# A nanobody against the quinol monooxygenase YgiN

The site on YgiN from Stackebrandtia combines two kinds of chemistry. Helices and strands present greasy leucine, methionine, phenylalanine and valine side chains, while the neighbouring loops offer polar groups and exposed backbone. A binder has to cover the former without depriving the latter of hydrogen-bond partners. All structures and binding effects described here are computed, not measured.

Target sequence: MIIVHAEVRLLPEHRDAGLRLLRELAERTRSGDRGCLEYRYHVDVDDPLRLVCVEVWTDEAALREHLAAPHMNDPRSRFSEYTDGSEQVRVYRAEPVRPEAITG

Starting nanobody: QVQLVESGGGLVQAGGSLRLSCAASGRTLSNYIVGWFRQAPGKEREFVAAILWSINFPYYADSVKGRFTISRDNAKNTVYLQMNSLKPEDTAVYYCAAVRNFLYINTKAENYKYWGQGTQVTVSS

The predicted pose of the binder on its target:
């Protein structure tokens, strides 16, 4: 199982356009990308321009297919113009653990 | 803001190998896709390979898959293209290109903002 945290910060003057792009991207990903278990944007409670996408993929192959998909490779995308350049991506190999296995 | 300088081109026999280098300066590439395009005489630039820098994720055109390997060196701010099993049809000017985009693999030349000067690769039969 692969977990991804993709963090972006939108420029104030491009917030609405950025949100529309991110919403459309998430909808396409959830509806069409093999092995997508979760793909959801969350707004930072302390910064309404900062978002993190929490992604869960069944395996690395699913993530590779997602990154190569047409909706991820749109030549007309202006997304980089809508952000302040502070984007970060973190990727983890993970296995689900029952909470009671940790707490005892 | 990003300057790219290619090196490593040359003349090689079919079946041989070359390694291209692309040294970047001006900015760190953490939010960039860095890729290689090539242009043969009389043809349009075609995508060869790209790497999503932040997660070290490579992507290849079908025509080079299994023969070429793209890699990066964070310390040197440099991208490499290892080309093995070269064929005469690989003959082209190879260009390094970069664009700020950490979410997508971008295979279209018109979407890349920064370009190197190109390095010639010639594969003789």
């Amino acid at each position: 199982m692969i977990i991804v945290h993709a963090e972006v910060r939108l420029l104030p003057e491009h917030r609405d356009a950025g949100l529309r792009l991110l919403r459309e991207l998430a909808e396409r990903t959830r509806s069409g990308d093999r092995g997508c278990l979760e793909y959801r944007y969350h707004v930072d409670v302390d910064d309404p321009l900062r978002l993190v996408c929490v992604e869960v993929w069944t395996d690395e192959a699913a993530l590779r297919e997602h990154l190569a998909a047409p909706h991820m490779n749109d030549p007309r995308s202006r997304f980089s113009e809508y952000t302040d350049g502070s984007e970060q991506v973190r990727v983890y190999r993970a296995e689900p653990v029952r909470p009671e296995a940790i707490t005892g | 803001q990003v300057q790219l300088v290619e090196s490593g081109g040359g003349l090689v026999q079919a079946g041989g190998s070359l390694r291209l280098s692309c040294a970047a300066s001006g900015r760190t590439l953490s939010n960039y896709i860095v890729g290689w395009f090539r242009q043969a005489p009389g043809k349009e630039r075609e995508f060869v390979a790209a790497i999503l820098w932040s997660i070290n994720f490579p992507y290849y055109a079908d025509s080079v898959k299994g023969r070429f390997t793209i890699s990066r060196d964070n310390a040197k701010n440099t991208v490499y293209l290892q080309m093995n099993s070269l064929k005469p049809e690989d003959t082209a000017v190879y260009y390094c290109a970069a664009v700020r985009n950490f979410l997508y693999i971008n295979t279209k030349a018109e979407n890349y903002k920064y370009w190197g000067q190109g390095t010639q690769v010639t594969v003789s039969s």

Numbering is sequential along each chain, with no antibody scheme applied. Each step makes substitutions in the parent sequence, meaning the best design up to that point, and is compared with it.

## CDR3 between the strands and helices

Step 1 combines F102Y and Y104A. In the starting binder, F102 lies against target E87 and V89, and Y104 against target L25 and M72. Carrying both substitutions, the binder probably binds about as well as the parent sequence, which stays in place. Y102 extends its reach to target V8 and F79, while A104 keeps M72 and trades L25 for L67. Binder N31 loses a hydrogen bond to the backbone of target E87. The gains and losses may simply cancel.

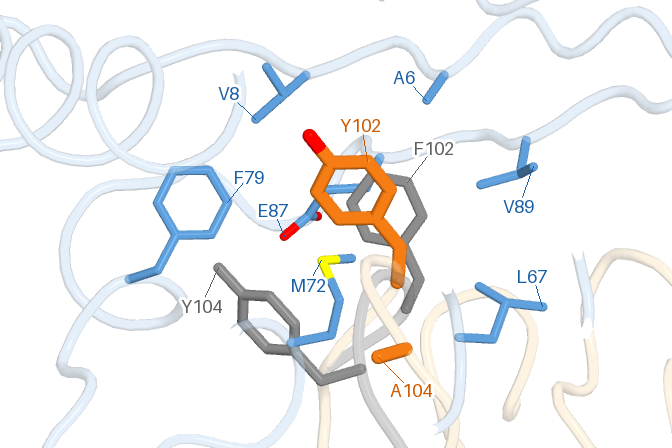
F102Y and Y104A near target V8, L67, M72, F79, E87 and V89, with old side chains gray, new ones orange and target residues blue. Dashes in these pictures mark polar contacts in a single prediction; only those that persist from model to model count as bonds in the text.

Step 2 repeats F102Y and Y104A and adds N106D, at a residue that makes a backbone hydrogen bond with target N73. The trio is predicted to make the nanobody bind far better, and this design becomes the parent sequence. Y102 and A104 touch the same residues as in step 1, so N106D accounts for the difference, at least in their company. D106 now rests against target N73, and binder N101 gains a hydrogen bond to that asparagine. The aspartate may help CDR3 settle around N73.

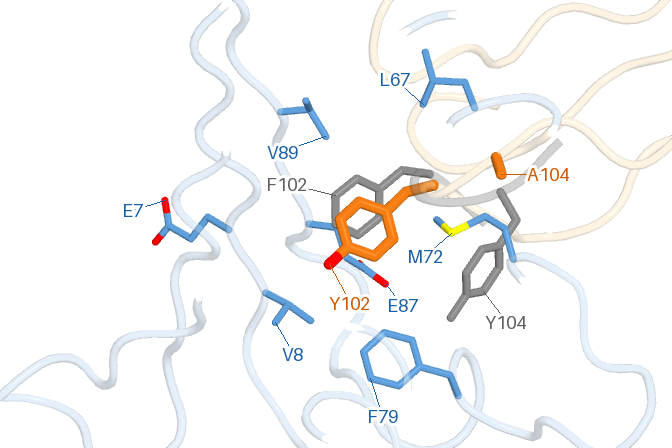
F102Y and Y104A near target E7, V8, L67, M72, F79, E87 and V89.

## The CDR2 flank and the polar edge

Step 3 pairs F57H with R100K. Binder F57 covers target R64 and L67. Binder R100 touches target S80, hydrogen-bonds to its backbone and to T83, and forms a salt bridge with E87. The prediction for the pair: a far worse binder. No reliable complex emerges. Histidine is a more polar cover for a leucine, and lysine offers fewer hydrogen bonds than arginine, but this step cannot separate the two effects.

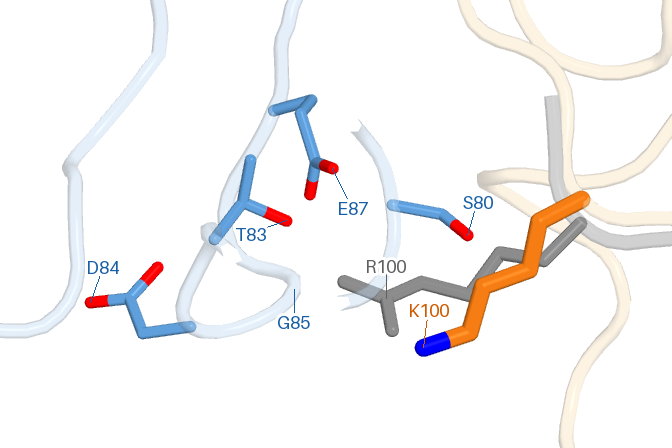
R100K, laid onto the earlier design's pose, near target S80, T83 and E87.

Step 4 makes L52Y and S54F in CDR2, where L52 only grazes target L67 and S54 only grazes target V89. The pair seems to diminish predicted affinity sharply, leaving the binder's position uncertain. Light contact need not mean spare room, and either new ring could crowd the interface or distort the loop.

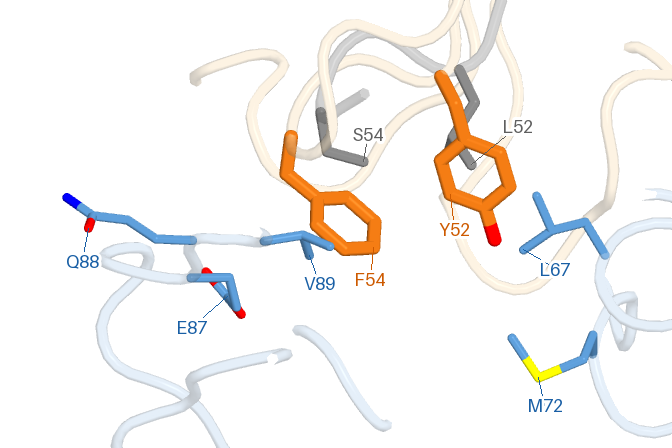
L52Y and S54F near target L67, M72, E87 and V89.

Step 5 joins N31Y with A104M. Binder N31 sits against target E87 and hydrogen-bonds to it and to the backbone of G85, while binder A104 touches target L67 and M72. With these substitutions, the binder is probably much weaker than the parent sequence, and it cannot be placed with confidence. Both enlarge a side chain already in contact with the target, so either could be responsible.

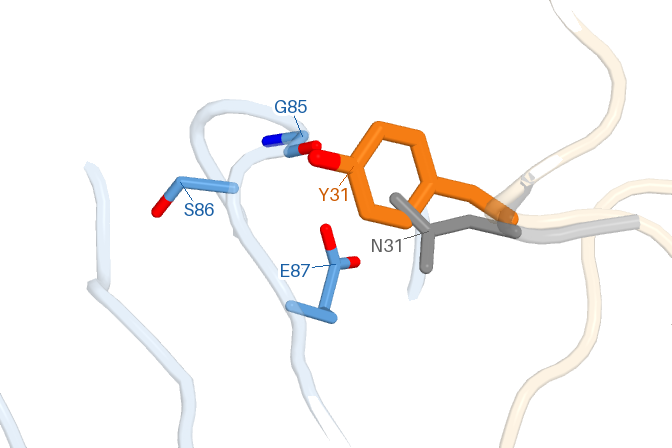
N31Y, laid onto the earlier design's pose, near target G85, S86 and E87.

Step 6 introduces V99K, R100Y and A109P. Of the original residues, only R100 consistently meets the target, at S80, T83 and E87. The set is expected to make the nanobody bind much worse. It yields no dependable complex, and the cause could be the loss of the arginine, the new charge at 99 or the backbone restriction at 109.

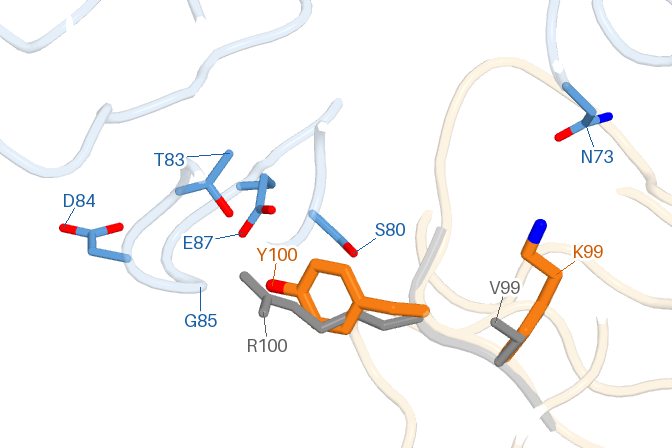
V99K and R100Y, laid onto the earlier design's pose, near target N73, S80, T83 and E87.

Step 7 combines F57S, at the ring covering target R64 and L67, with D106K, at the aspartate beside target N73. The computed result: a far worse binder, with no settled binding mode. Serine gives up a broad nonpolar surface and lysine reverses a charge, so both are plausible causes.

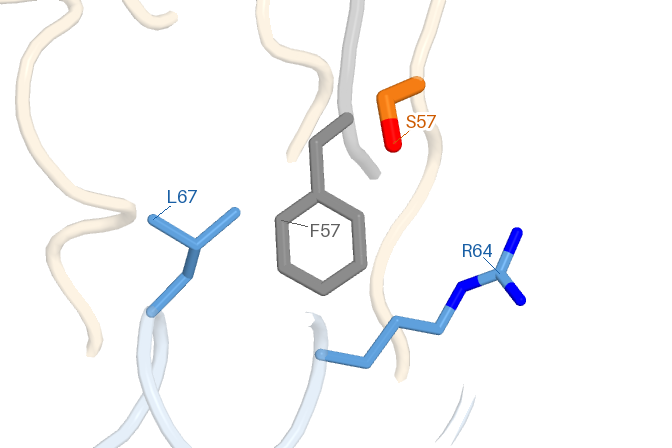
F57S near target R64 and L67.

## Side chains facing S80, E87 and M72

Step 8 makes R100T alone, replacing the arginine that spans target S80, T83 and E87. R100T seems to cut predicted affinity severely, and the complex is no longer well defined. Threonine can form hydrogen bonds, but it is probably too short to reach these partners.

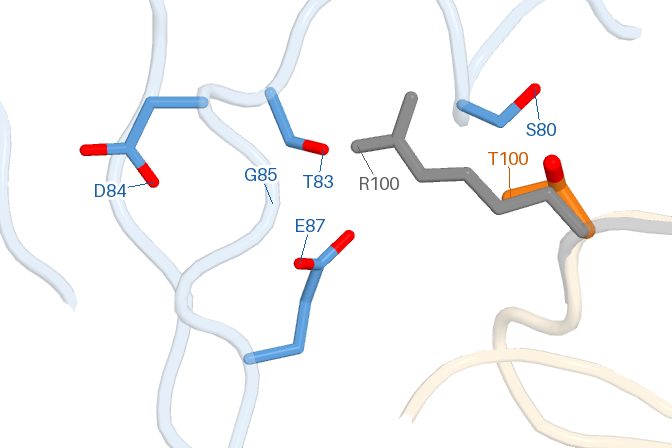
R100T, laid onto the earlier design's pose, near target S80, T83 and E87.

Step 9 replaces the same arginine, with the same contacts, through R100K. Carrying R100K, the binder is probably about as strong as the parent sequence, and the substitution is not kept. K100 still lies against target S80, but the hydrogen bonds and the salt bridge are gone. Length may therefore matter more here than those particular bonds. The result also points to F57H as the likely liability in step 3.

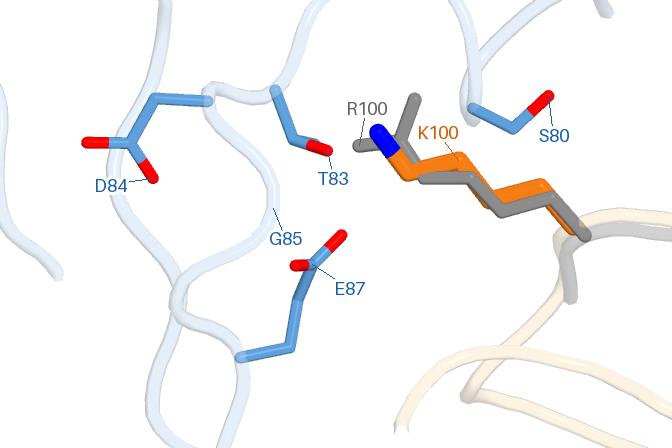
R100K near target S80, T83 and E87.

Step 10 makes A104V, where the binder's alanine meets target L67 and M72. The substitution is predicted to make the nanobody bind far worse, and no trustworthy placement is found. Size alone is an incomplete explanation, since the starting design holds a tyrosine here. Valine branches right next to the backbone, which may suit neither the local space nor the shape of the loop.

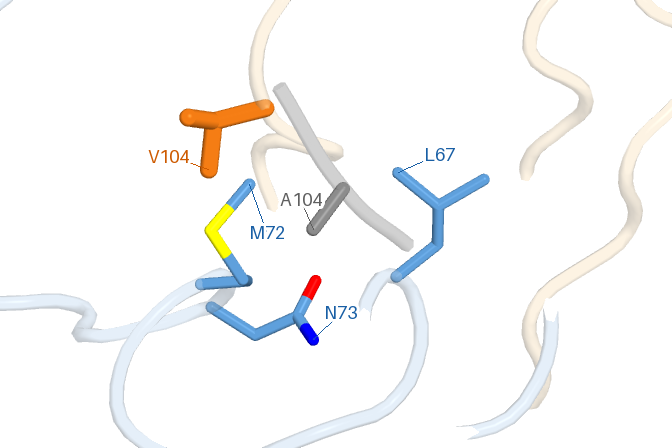
A104V near target L67, M72 and N73.

Step 11 isolates N31Y, replacing the CDR1 asparagine that hydrogen-bonds to target G85 and E87. N31Y on its own: a much worse predicted binder, without a credible docked arrangement. A tyrosine probably cannot reproduce the short-range bonds of a compact amide. This substitution is enough to explain step 5, so the effect of A104M remains unknown.

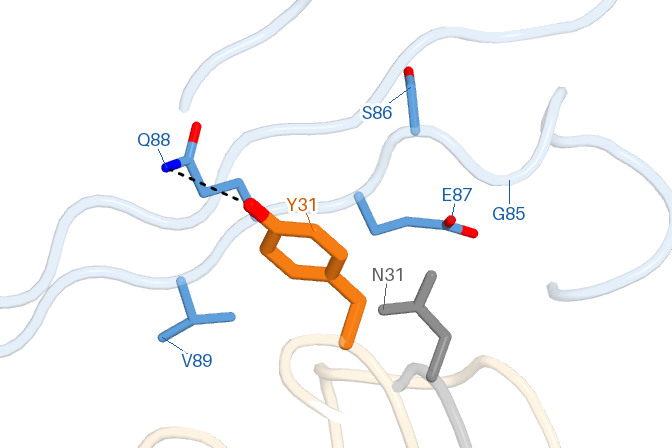
N31Y near target G85, E87 and V89.

Step 12 pairs L103Y with D106Q. Binder L103 brushes target L25, L67, M72 and F79, and D106 rests against target N73. The pair seems to leave predicted affinity intact, and the parent sequence stands. Y103 settles against target M72 and F79, and Q106 hydrogen-bonds to the backbone of M72. Binder T107 gains hydrogen bonds to target N73, and binder N111 meets target P75. However, binder N101 loses its bond to N73, and binder I55 and A104 lose target L67. This looks like an even exchange, and suggests that a negative charge at 106 is not essential.

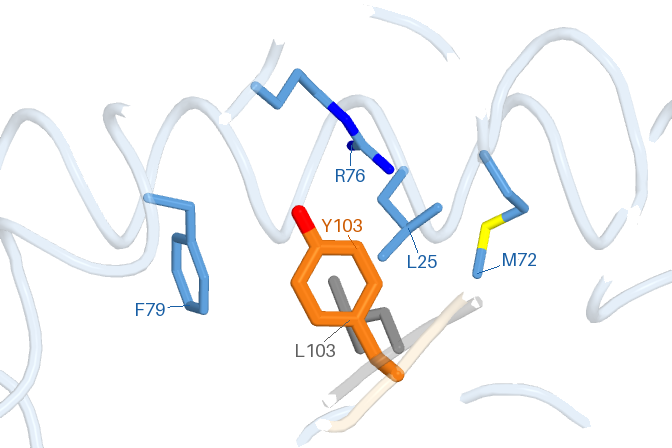
L103Y near target L25, M72, R76 and F79.

Step 13 makes A104I at the alanine facing target L67 and M72. With A104I, the binder is probably far weaker than the parent sequence, and its orientation is unresolved. Isoleucine shares valine's branching next to the backbone, which supports the reading of step 10 that hydrophobicity cannot make up for an unsuitable shape.

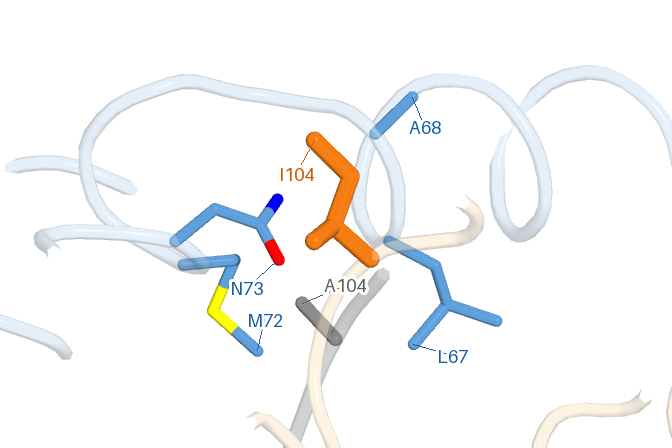
A104I near target L67, A68, M72 and N73.

## CDR1 and CDR3 in and around the contact surface

Step 14 combines I33T in CDR1 with A109P in CDR3. Neither original residue makes lasting contact with the target. Together they are expected to make the nanobody bind better, and both enter the parent sequence. The new residues also stay off the target, while binder I55 loses target L67 and binder Y102 loses target F79, so the contacts do not explain the gain. An effect on loop conformation is possible, but neither substitution can be credited alone.

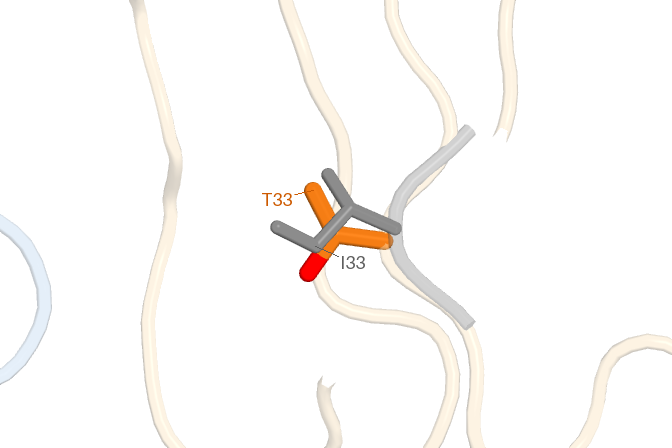
I33T, with no target residue close enough to be drawn.

Step 15 makes Y59D, R100Q and Y102M. Binder Y59 lies against target A68, R100 engages target S80, T83 and E87, and Y102 covers target E87 and V89. The modelled outcome: a far worse binder, for which no convincing complex is obtained. Two aromatic surfaces and a positive charge disappear at once, so the damage cannot be assigned to one position.

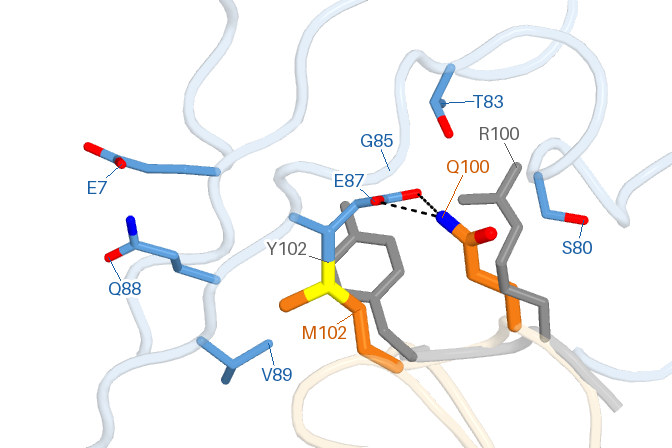
R100Q and Y102M near target E7, S80, T83, E87 and V89.

Step 16 makes R100Y alone, at the arginine bonded to target S80, T83 and E87. R100Y seems to enhance predicted affinity, and it joins the parent sequence. Y100 lies against target S80 and E87 and hydrogen-bonds to T83 and E87. Binder I55 regains target L67, binder Y102 regains target F79, and binder N101 adds a hydrogen bond to the backbone of target M72. Tyrosine plausibly supplies the reach of arginine or lysine with a more rigid surface and a polar tip. With R100Y and A109P both accepted, V99K becomes the main suspect in step 6, although that design also lacks I33T.

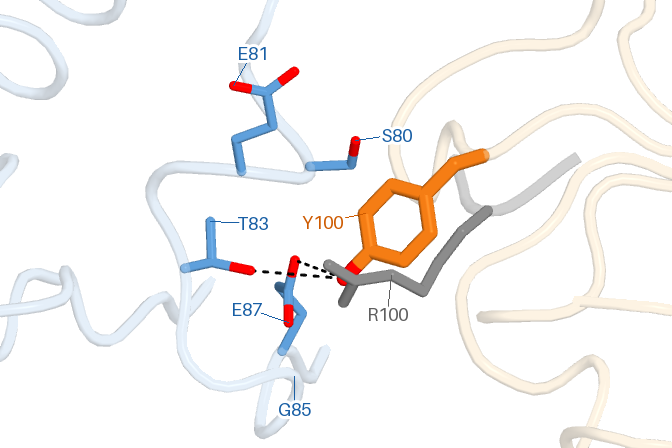
R100Y near target S80, T83 and E87.

Step 17 makes Y100S, replacing the tyrosine that contacts target S80, T83 and E87. Carrying Y100S, the binder is probably much weaker than the parent sequence. S100 retains only a glancing contact with target S80. As with threonine, a hydroxyl on a short side chain appears unable to span the gap.

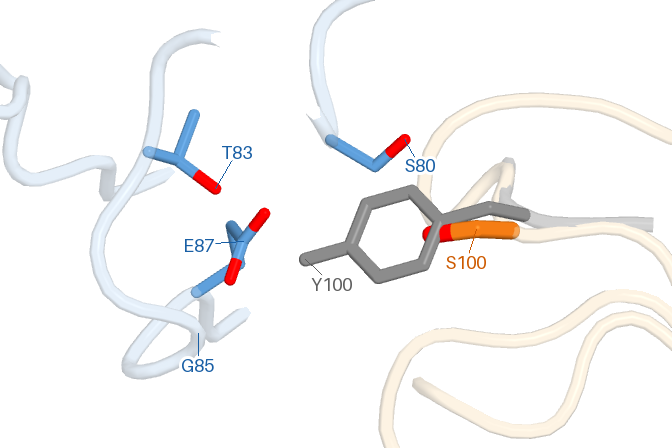
Y100S near target S80, T83 and E87.

Step 18 pairs N101Q with A104Y. Binder N101 hydrogen-bonds to target N73 and the backbone of M72, and A104 touches target L67 and M72. The pair is predicted to make the nanobody bind far worse, with no well-supported complex. Glutamine may push the amide past its partners, or the original tyrosine may no longer fit the altered loop.

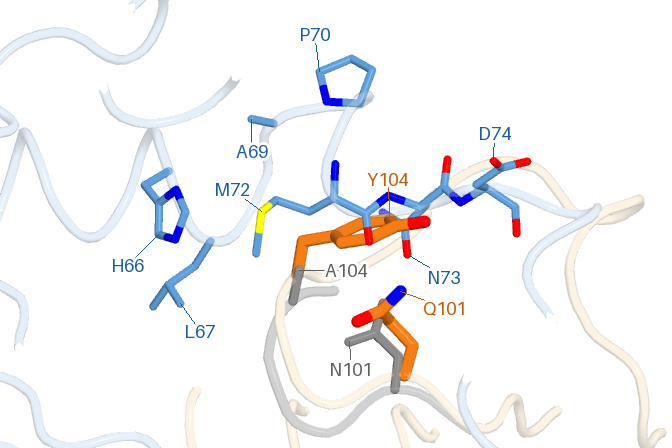
N101Q and A104Y, laid onto the earlier design's pose, near target L67, M72 and N73.

## What the site asks of a binder

The best design overall comes from step 16 and carries I33T, R100Y, F102Y, Y104A, N106D and A109P. It is predicted to bind far better than the starting nanobody, with a confidently modelled interface.

Final nanobody: QVQLVESGGGLVQAGGSLRLSCAASGRTLSNYTVGWFRQAPGKEREFVAAILWSINFPYYADSVKGRFTISRDNAKNTVYLQMNSLKPEDTAVYYCAAVYNYLAIDTKPENYKYWGQGTQVTVSS

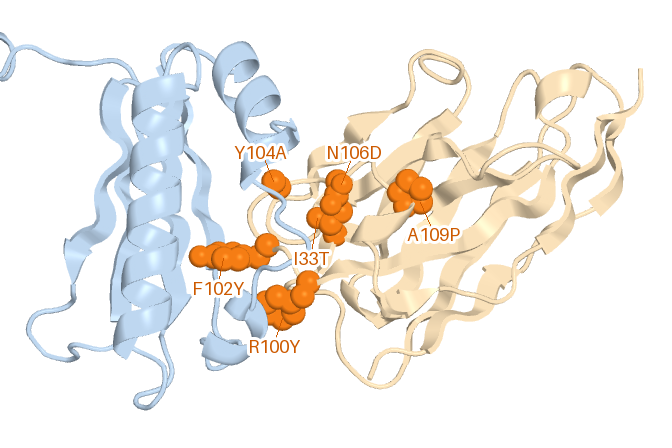
The final complex, with the target pale blue, the binder pale orange and side chains that differ from the start shown as orange spheres.

The predictions favor a binder anchored by CDR3 around target L67, M72 and N73. There, binder N101 supplies hydrogen bonds, I105 bonds through its backbone, A104 fits against the nonpolar side chains, and aspartate is preferred to asparagine at 106. Facing target S80, T83 and E87, binder position 100 calls for a long side chain with a polar end, with tyrosine ahead of arginine and lysine about level with arginine. Binder Y102 covers target F79, E87 and V89 and hydrogen-bonds to the backbone of E7.

On the flanks, the predictions favor keeping the compact amide of binder N31 beside target G85 and E87, and a nonpolar CDR2 face, with I55 over target V89 and V91 and F57 over R64 and L67. They also favor T33 and P109 as a pair away from the contact surface. The clearest things to avoid in the binder are short side chains at 100, valine or isoleucine at 104, and tyrosine at 31. Polar replacements at 57, added rings at 52 and 54, and lysine at 99 or 106 are also suspect, though that evidence comes only from combined substitutions.